Q: The target is a putative molybdopterin oxidoreductase: MILKNIFLQGIFPFDGAGLEKAVPIHSQLSHFVPDGVINQTLYFRGGNSSAELITVVLMRDGVPMRYFPIAAKGDVHVPLRVVEDIDGGSLIELRLLADTGVSGSVVIDMGMVEH

The starting binder is a nanobody, numbered sequentially along its chain: QVQLVESGGGLVQAGGSLRLSCAASGSNFRFQTWGWYRQAPGKQREVVATSATENYNLYADSVKGRFTISRDNDKNTVDLQMNNLKPEDTADYYCRAAVQTGPTSPVRYWGQGTQVTVSS

Here is the predicted structure of the unmutated complex.
Amino acid sequence: MILKNIFLQGIFPFDGAGLEKAVPIHSQLSHFVPDGVINQTLYFRGGNSSAELITVVLMRDGVPMRYFPIAAKGDVHVPLRVVEDIDGGSLIELRLLADTGVSGSVVIDMGMVEH
Amino acid sequence: QVQLVESGGGLVQAGGSLRLSCAASGSNFRFQTWGWYRQAPGKQREVVATSATENYNLYADSVKGRFTISRDNDKNTVDLQMNNLKPEDTADYYCRAAVQTGPTSPVRYWGQGTQVTVSS
């Protein structure tokens, strides 16, 4: 079995569009899972430069899969022990929830393995 | 029963343009994502373009600036405008749409494909 590591990572500016509207962050934070491959998330690490709560949302084909709230001026590290397999043909992406008028930078580091 | 039907494929000279269309029938689903994929002989199927939301699209590096994906949620259609076509764009092109119909993982649908051939 051949394992391939996939990383969605970087530091990105954001402007919130409201607490009910998760907006795309950046095209670098997207990944197509190849046909015949299973993707599993291993961890999420995030940082929030703003003075308000934000939430990073892992999306699968436009549907929320996992939520990662990050406190104002804070950070999180989330090991993902209970994993739903993400099958081939899936579009994975990270979006952001923040209230309208909230802006800042988000640090993203999500690790995944494909096999 | 849901069916995705592609149209607009054909033979075109290098540098030319084609517009592919795909329509969903057999449901009134509002699909979350739409996409175009392609498969050349002897190669794995690869993503060409994705309509991730109505206002956010993703493209393979090889087609950026040449191809444009657009969707119409009211008609349940997605189109791919392909400009400045190259021989390496020759492939079967497949439409895809995804929807969540319950609390479980999204359901994905594929079309039967339409052939695009780009001659030198």
């Amino acid at each position: 079995m051949i394992l391939k590591n996939i990383f969605l990572q970087g530091i990105f500016p954001f402007d919130g569009a409201g607490l009910e509207k998760a907006v795309p962050i950046h095209s670098q934070l997207s990944h197509f899972v190849p046909d015949g491959v299973i993707n599993q998330t291993l961890y999420f690490r995030g940082g929030n430069s703003s003075a308000e709560l934000i939430t990073v949302v892992l999306m699968r084909d436009g549907v929320p899969m996992r939520y990662f709230p990050i406190a104002a001026k804070g950070d999180v590290h989330v090991p993902l022990r209970v994993v739903e397999d993400i099958d081939g043909g899936s579009l994975i992406e990270l979006r952001l929830l923040a209230d309208t008028g909230v802006s800042g930078s988000v640090v993203i580091d999500m690790g995944m393995v494909e096999h | 029963q849901v069916q995705l039907v592609e149209s607009g494929g054909g033979l075109v000279q290098a540098g030319g343009s084609l517009r592919l269309s795909c329509a969903a029938s057999g449901s009134n689903f509002r699909f979350q994502t739409w996409g175009w994929y392609r498969q050349a002989p002897g190669k794995q199927r690869e993503v060409v373009a994705t309509s991730a939301t109505e206002n956010y699209n993703l493209y393979a590096d090889s087609v950026k600036g040449r191809f444009t994906i657009s969707r119409d949620n009211d008609k349940n259609t997605v189109d791919l405008q392909m400009n400045n076509l190259k021989p390496e764009d020759t492939a079967d092109y497949y439409c895809r749409a995804a929807v969540q119909t319950g609390p479980t993982s999204p359901v994905r649908y594929w079309g039967q494909g339409t052939q695009v051939t780009v001659s030198s």

A: All structures and binding effects here come from computation rather than measurement.

Q: Trial 1 changes the binder by L58H. What happens?

A: L58, in CDR2, rests against target S27, S30 and L91. With histidine, predicted binding is greatly reduced. No reliable pose emerges, but a polar ring may fit poorly in leucine's place.

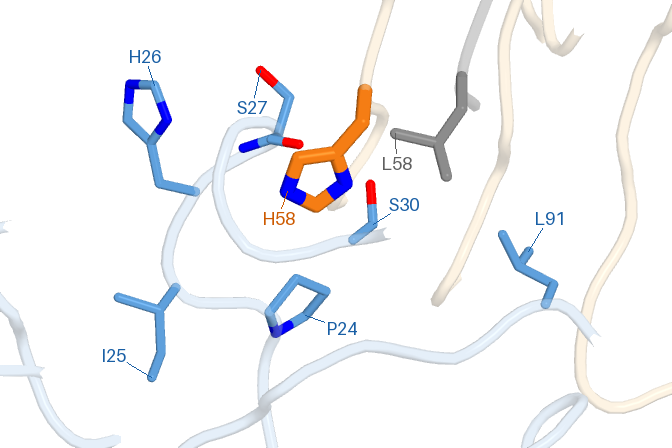
L58H near target S27, S30 and L91, with the old side chain gray, the new one orange and target residues blue. Dashes in these pictures mark polar contacts in a single prediction; the discussion ignores those that don't recur across predictions.

Q: And trial 2, L58F with Q100A?

A: Besides that leucine, this replaces CDR3's Q100, which touches target V63. Predicted binding is sharply reduced. The binder cannot be placed confidently, and either change could be responsible.

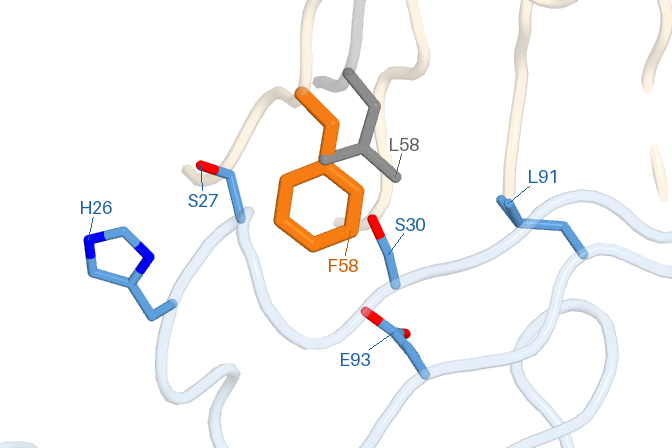
L58F near target S27, S30 and L91.

Q: What does A98Y do in trial 3?

A: A98, in CDR3, sits against target D61. The change greatly reduces predicted binding. The pose is uncertain, though tyrosine plausibly crowds D61, which forms salt bridges with binder R96 and R108.

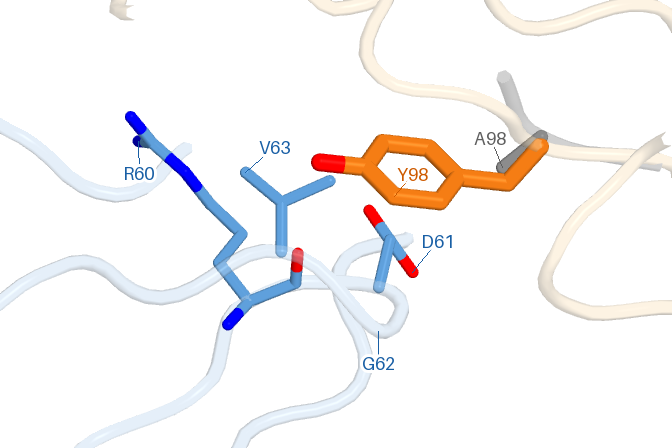
A98Y laid onto the earlier pose, beside target R60, D61, G62 and V63.

Q: Trial 4 is Y56F. What does the tyrosine touch?

A: This CDR2 residue meets target P24 and hydrogen-bonds to the backbone of target S27. Predicted binding is improved, and Y56F enters the baseline. Phenylalanine lies against target P24, H26 and S27, while binder T53 also reaches P24. Losing the hydroxyl may let the ring settle more closely against this loop.

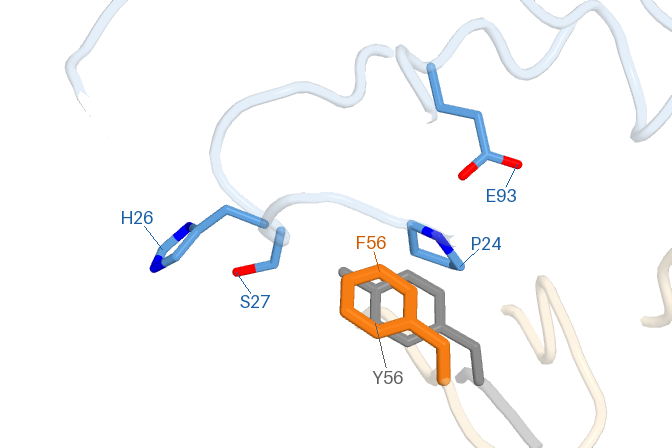
Y56F beside target P24, H26 and S27.

Q: How about A52S, P106A and R108T in trial 5?

A: A52's backbone hydrogen-bonds to target R95. In CDR3, P106 touches target R60, D61 and V63, while R108 forms salt bridges with target D61 and D87 and hydrogen-bonds to S90. Together the changes reduce predicted binding. S52 hydrogen-bonds to target E93, but A106 keeps only V63 and T108 merely touches D61. The lost salt bridges are a likely cost, though no change is isolated.

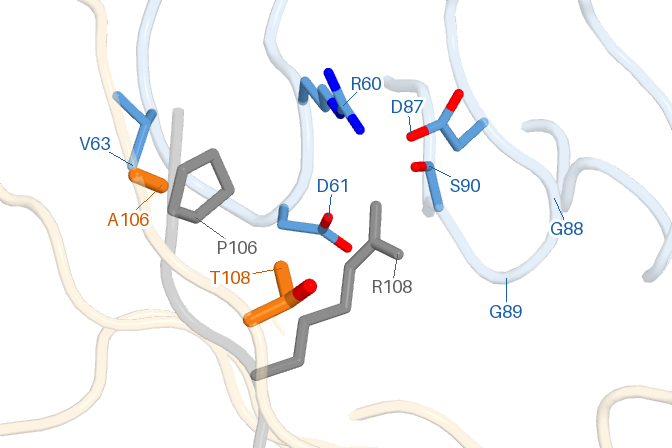
R108T and P106A near target R60, D61, V63 and D87.

Q: What comes of Q32K and A52V in trial 6?

A: Q32, in CDR1, touches target G62, and A52, in CDR2, has its backbone bond to target R95. Predicted binding is improved, so both join the baseline. K32 still touches G62, V52 meets target E93, and binder T104's backbone replaces binder S105 in bonding to target R60. Valine may fill space better, or lysine may suit the acidic surroundings; their effects cannot be separated.

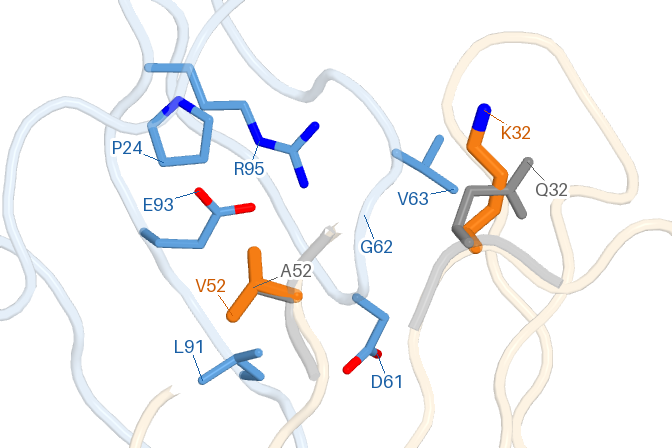
A52V and Q32K near target G62, E93 and R95.

Q: Trial 7 pairs R30D with T33V. What follows?

A: Both lie in CDR1, where R30 has no stable target contact and T33 touches target D61. Predicted binding is essentially unchanged, and the baseline stays. D30 also lacks a partner, and valine keeps the D61 contact, probably because it resembles threonine in shape.

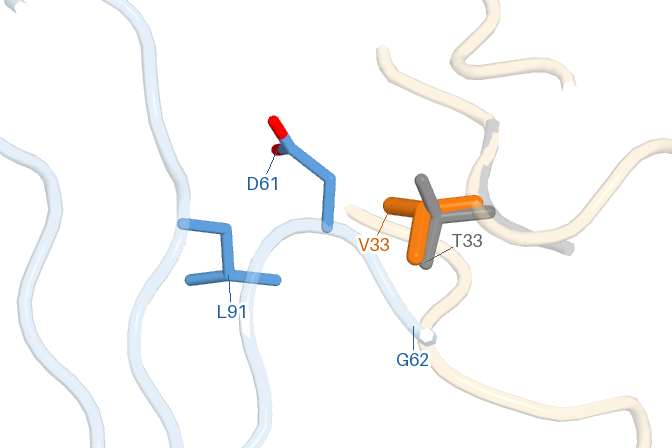
T33V near target D61, G62 and L91.

Q: And S105L in trial 8?

A: S105, in CDR3, only grazes target V63. Leucine leaves predicted binding about the same and is not kept. It finds no lasting contact, so its extra hydrophobic surface probably goes unused.

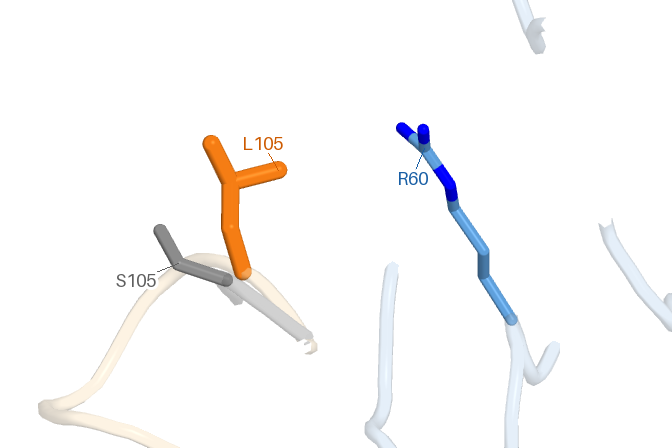
S105L near target R60.

Q: What about trial 9, P103M with R108L?

A: P103 brushes target V63 and P64. R108 pairs with target D61 and D87, touches G89, and hydrogen-bonds to S90 and the G88 backbone. Predicted binding is greatly reduced. There is no dependable pose, but leucine cannot supply arginine's charge or hydrogen bonds, a likely cause. Removing proline may matter too.

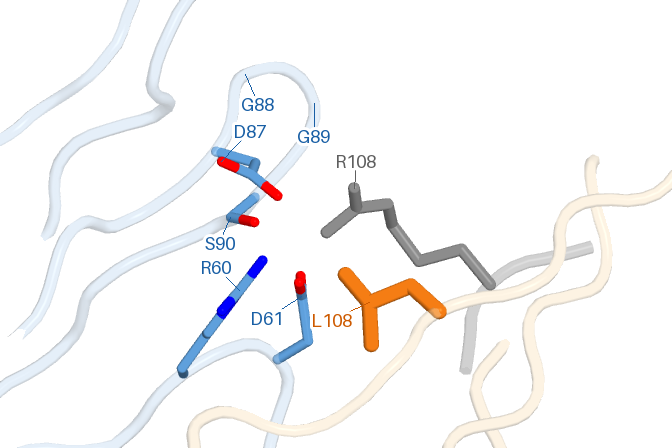
R108L near target D61, D87, G88 and S90.

Q: Trial 10 combines R30D, T33V and T101V. How does it fare?

A: Of the old residues, only T33 has a steady partner, target D61. Predicted binding is improved, and all three enter the baseline. V33 keeps that contact, while D30 and V101 have no stable ones. Target F32 now meets binder T50 and L58 instead of Y37. Comparison with trial 7 points to T101V, at least in this combination, perhaps acting indirectly through CDR3's shape.

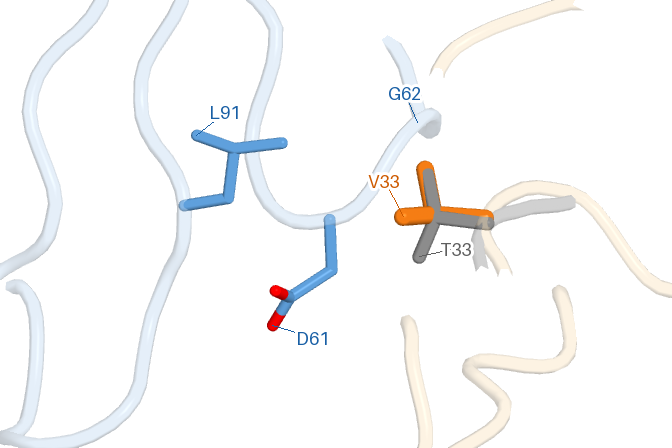
T33V beside target D61, G62 and L91.

Q: What do T50H, L58Y and T104V do in trial 11?

A: T50 touches target F32, L58 touches target S27 and F32, and T104's backbone bonds to target R60. They strongly reduce predicted binding when changed this way. H50 reaches target F32 and L91, but Y58 only skims the surface and V104 loses the bond. Two larger rings may crowd the area, though the blame cannot be divided.

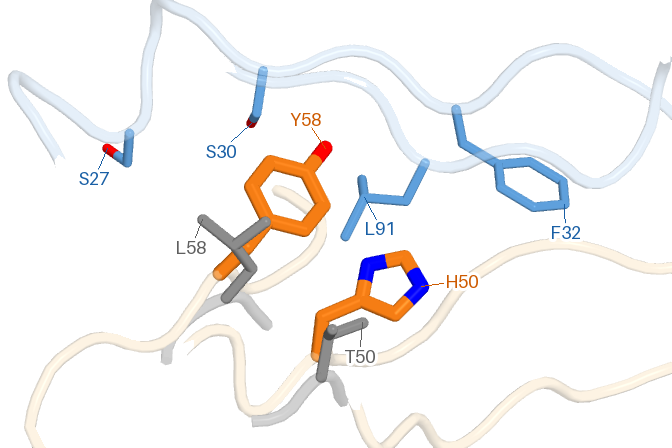
L58Y and T50H near target S27, S30, F32 and L91.

Q: And trial 12, L58V with R108L?

A: L58 spans target S27 and F32, while R108 holds its polar network around target D61 and D87. Here predicted binding is reduced. V58 reaches only S27, and L108 touches D61 without the salt bridges or hydrogen bonds. Both losses could contribute.

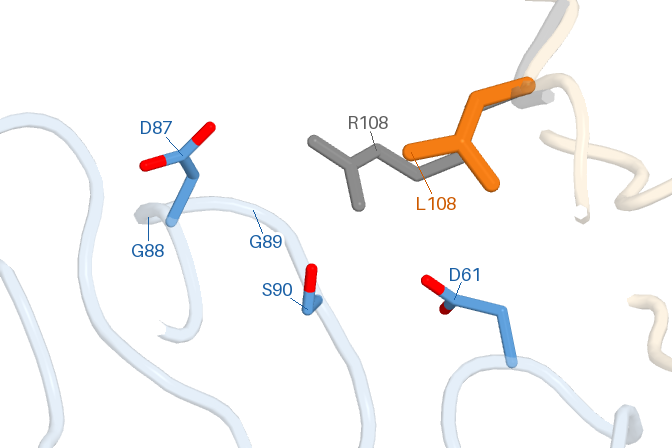
R108L beside target D61, D87 and S90.

Q: Trial 13 is G102F. What happens there?

A: G102, in CDR3, lightly brushes target V63. With phenylalanine, predicted binding is reduced. The ring finds no steady partner, and binder L58 loses target F32. The loop may need glycine's backbone freedom.

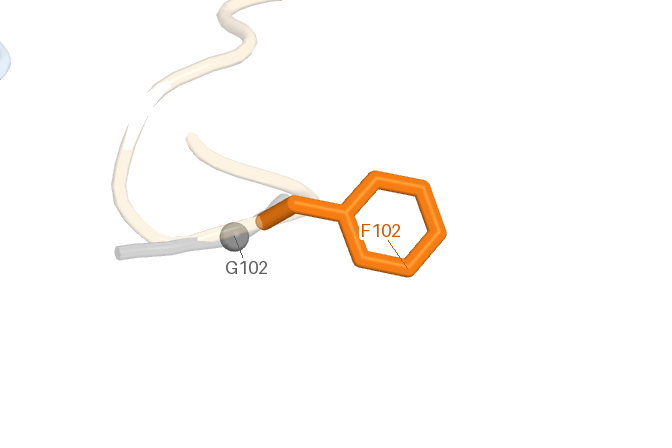
G102F, with no target residue close enough to draw.

Q: What does L58Y do alone in trial 14?

A: It replaces the leucine lying against target S27 and F32, and predicted binding is greatly reduced. Tyrosine contacts target S27 and S30, and both it and binder T50 miss F32. Its rigid bulk probably shifts the local fit.

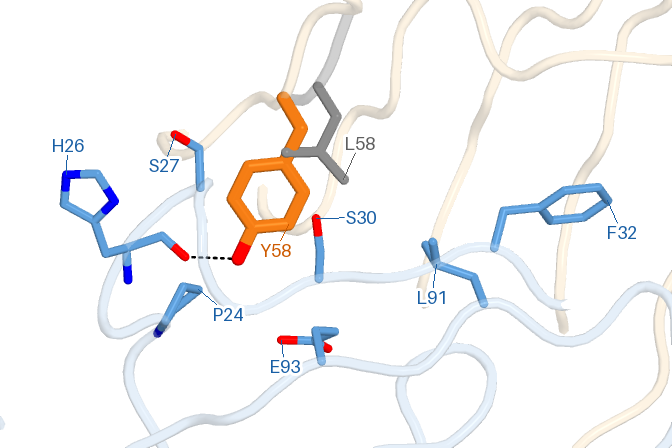
L58Y near target S27, S30 and F32.

Q: How about F56D and A98Y in trial 15?

A: F56 covers target P24, H26 and S27, and A98 touches target D61. Predicted binding is sharply reduced, with no trustworthy pose. A98Y was damaging alone, so this says little about aspartate's share.

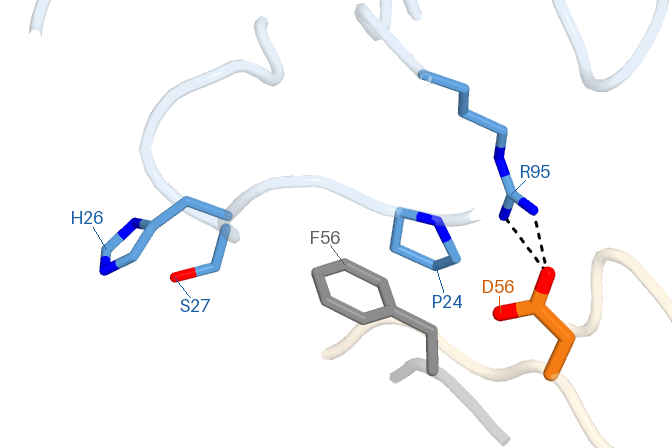
F56D near target P24, H26 and S27.

Q: And Q100W in trial 16?

A: Q100 rests on target V63. Tryptophan greatly reduces predicted binding. It still touches V63, but binder T104 loses its bond to target R60, and binder R108 loses target G88 and G89 while nearing the positively charged R60. The large ring may displace CDR3, bringing like charges together.

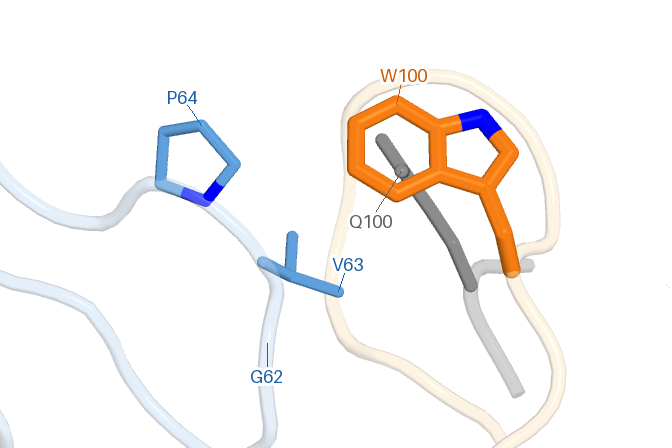
Q100W beside target G62, V63 and P64.

Q: Trial 17 pairs L58I with P103F. What results?

A: L58 contacts target S27 and F32, while P103 grazes target V63 and P64. The pair reduces predicted binding. I58 keeps only S27, F103 has no stable partner, and binder T104's backbone bond disappears. Isoleucine's different branching or the loss of proline's rigidity could explain it.

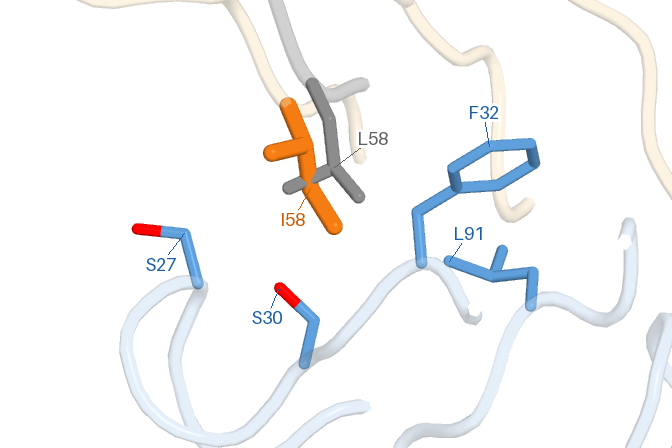
L58I near target S27, S30 and F32.

Q: What about F56D with T104L in trial 18?

A: F56 lies along target P24, H26 and S27, and T104's backbone bonds to target R60. Predicted binding is greatly reduced. D56 retains only P24, L104 makes just glancing contacts, and binder V47, T50 and V52 lose their packing. Trading a broad ring for a small charged group probably loosens this face, though T104L may contribute.

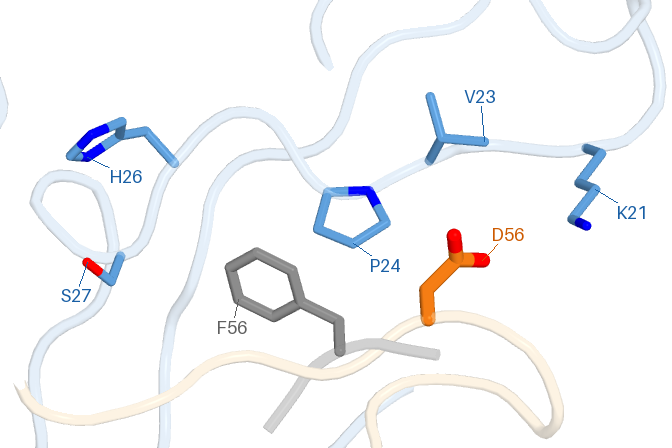
F56D beside target K21, P24, H26 and S27.

Q: Which design is best overall?

A: The trial 10 design, carrying R30D, Q32K, T33V, A52V, Y56F and T101V. Its predicted binding is greatly improved over the start, and its interface is modelled confidently.

Its sequence is: QVQLVESGGGLVQAGGSLRLSCAASGSNFDFKVWGWYRQAPGKQREVVATSVTENFNLYADSVKGRFTISRDNDKNTVDLQMNNLKPEDTADYYCRAAVQVGPTSPVRYWGQGTQVTVSS

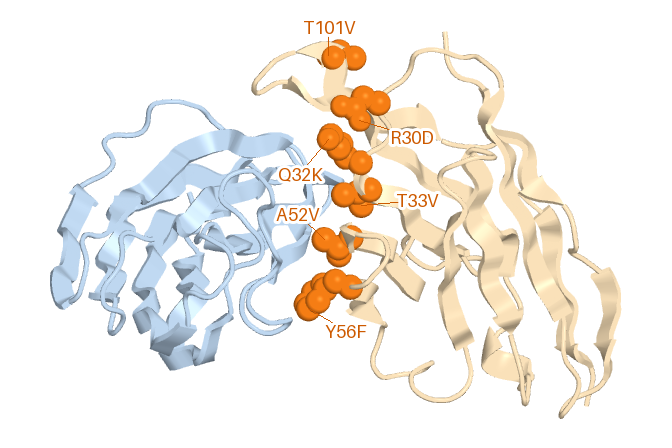
The whole final complex, with the target pale blue, the binder pale orange and side chains that differ from the start as orange spheres.

Q: What does this target want from a binder?

A: The predictions favor positive charge facing its acidic loops: binder R96 pairs with target D61, and R108 with both D61 and D87. Every trial replacing R108 fares worse, although none changes it alone.

They also favor close nonpolar packing, with phenylalanine at binder 56 against target P24, H26 and S27, and leucine at binder 58 against target S27 and F32. Binder V47 and T50 help cover F32. Lysine at binder 32 and valines at 33, 52 and 101 belong to favored combinations.

In CDR3, the predictions prefer a small A98, glutamine over tryptophan at 100, and glycine over phenylalanine at 102. They argue against rings at binder 58, 98, 100 and 102, and probably against aspartate at 56.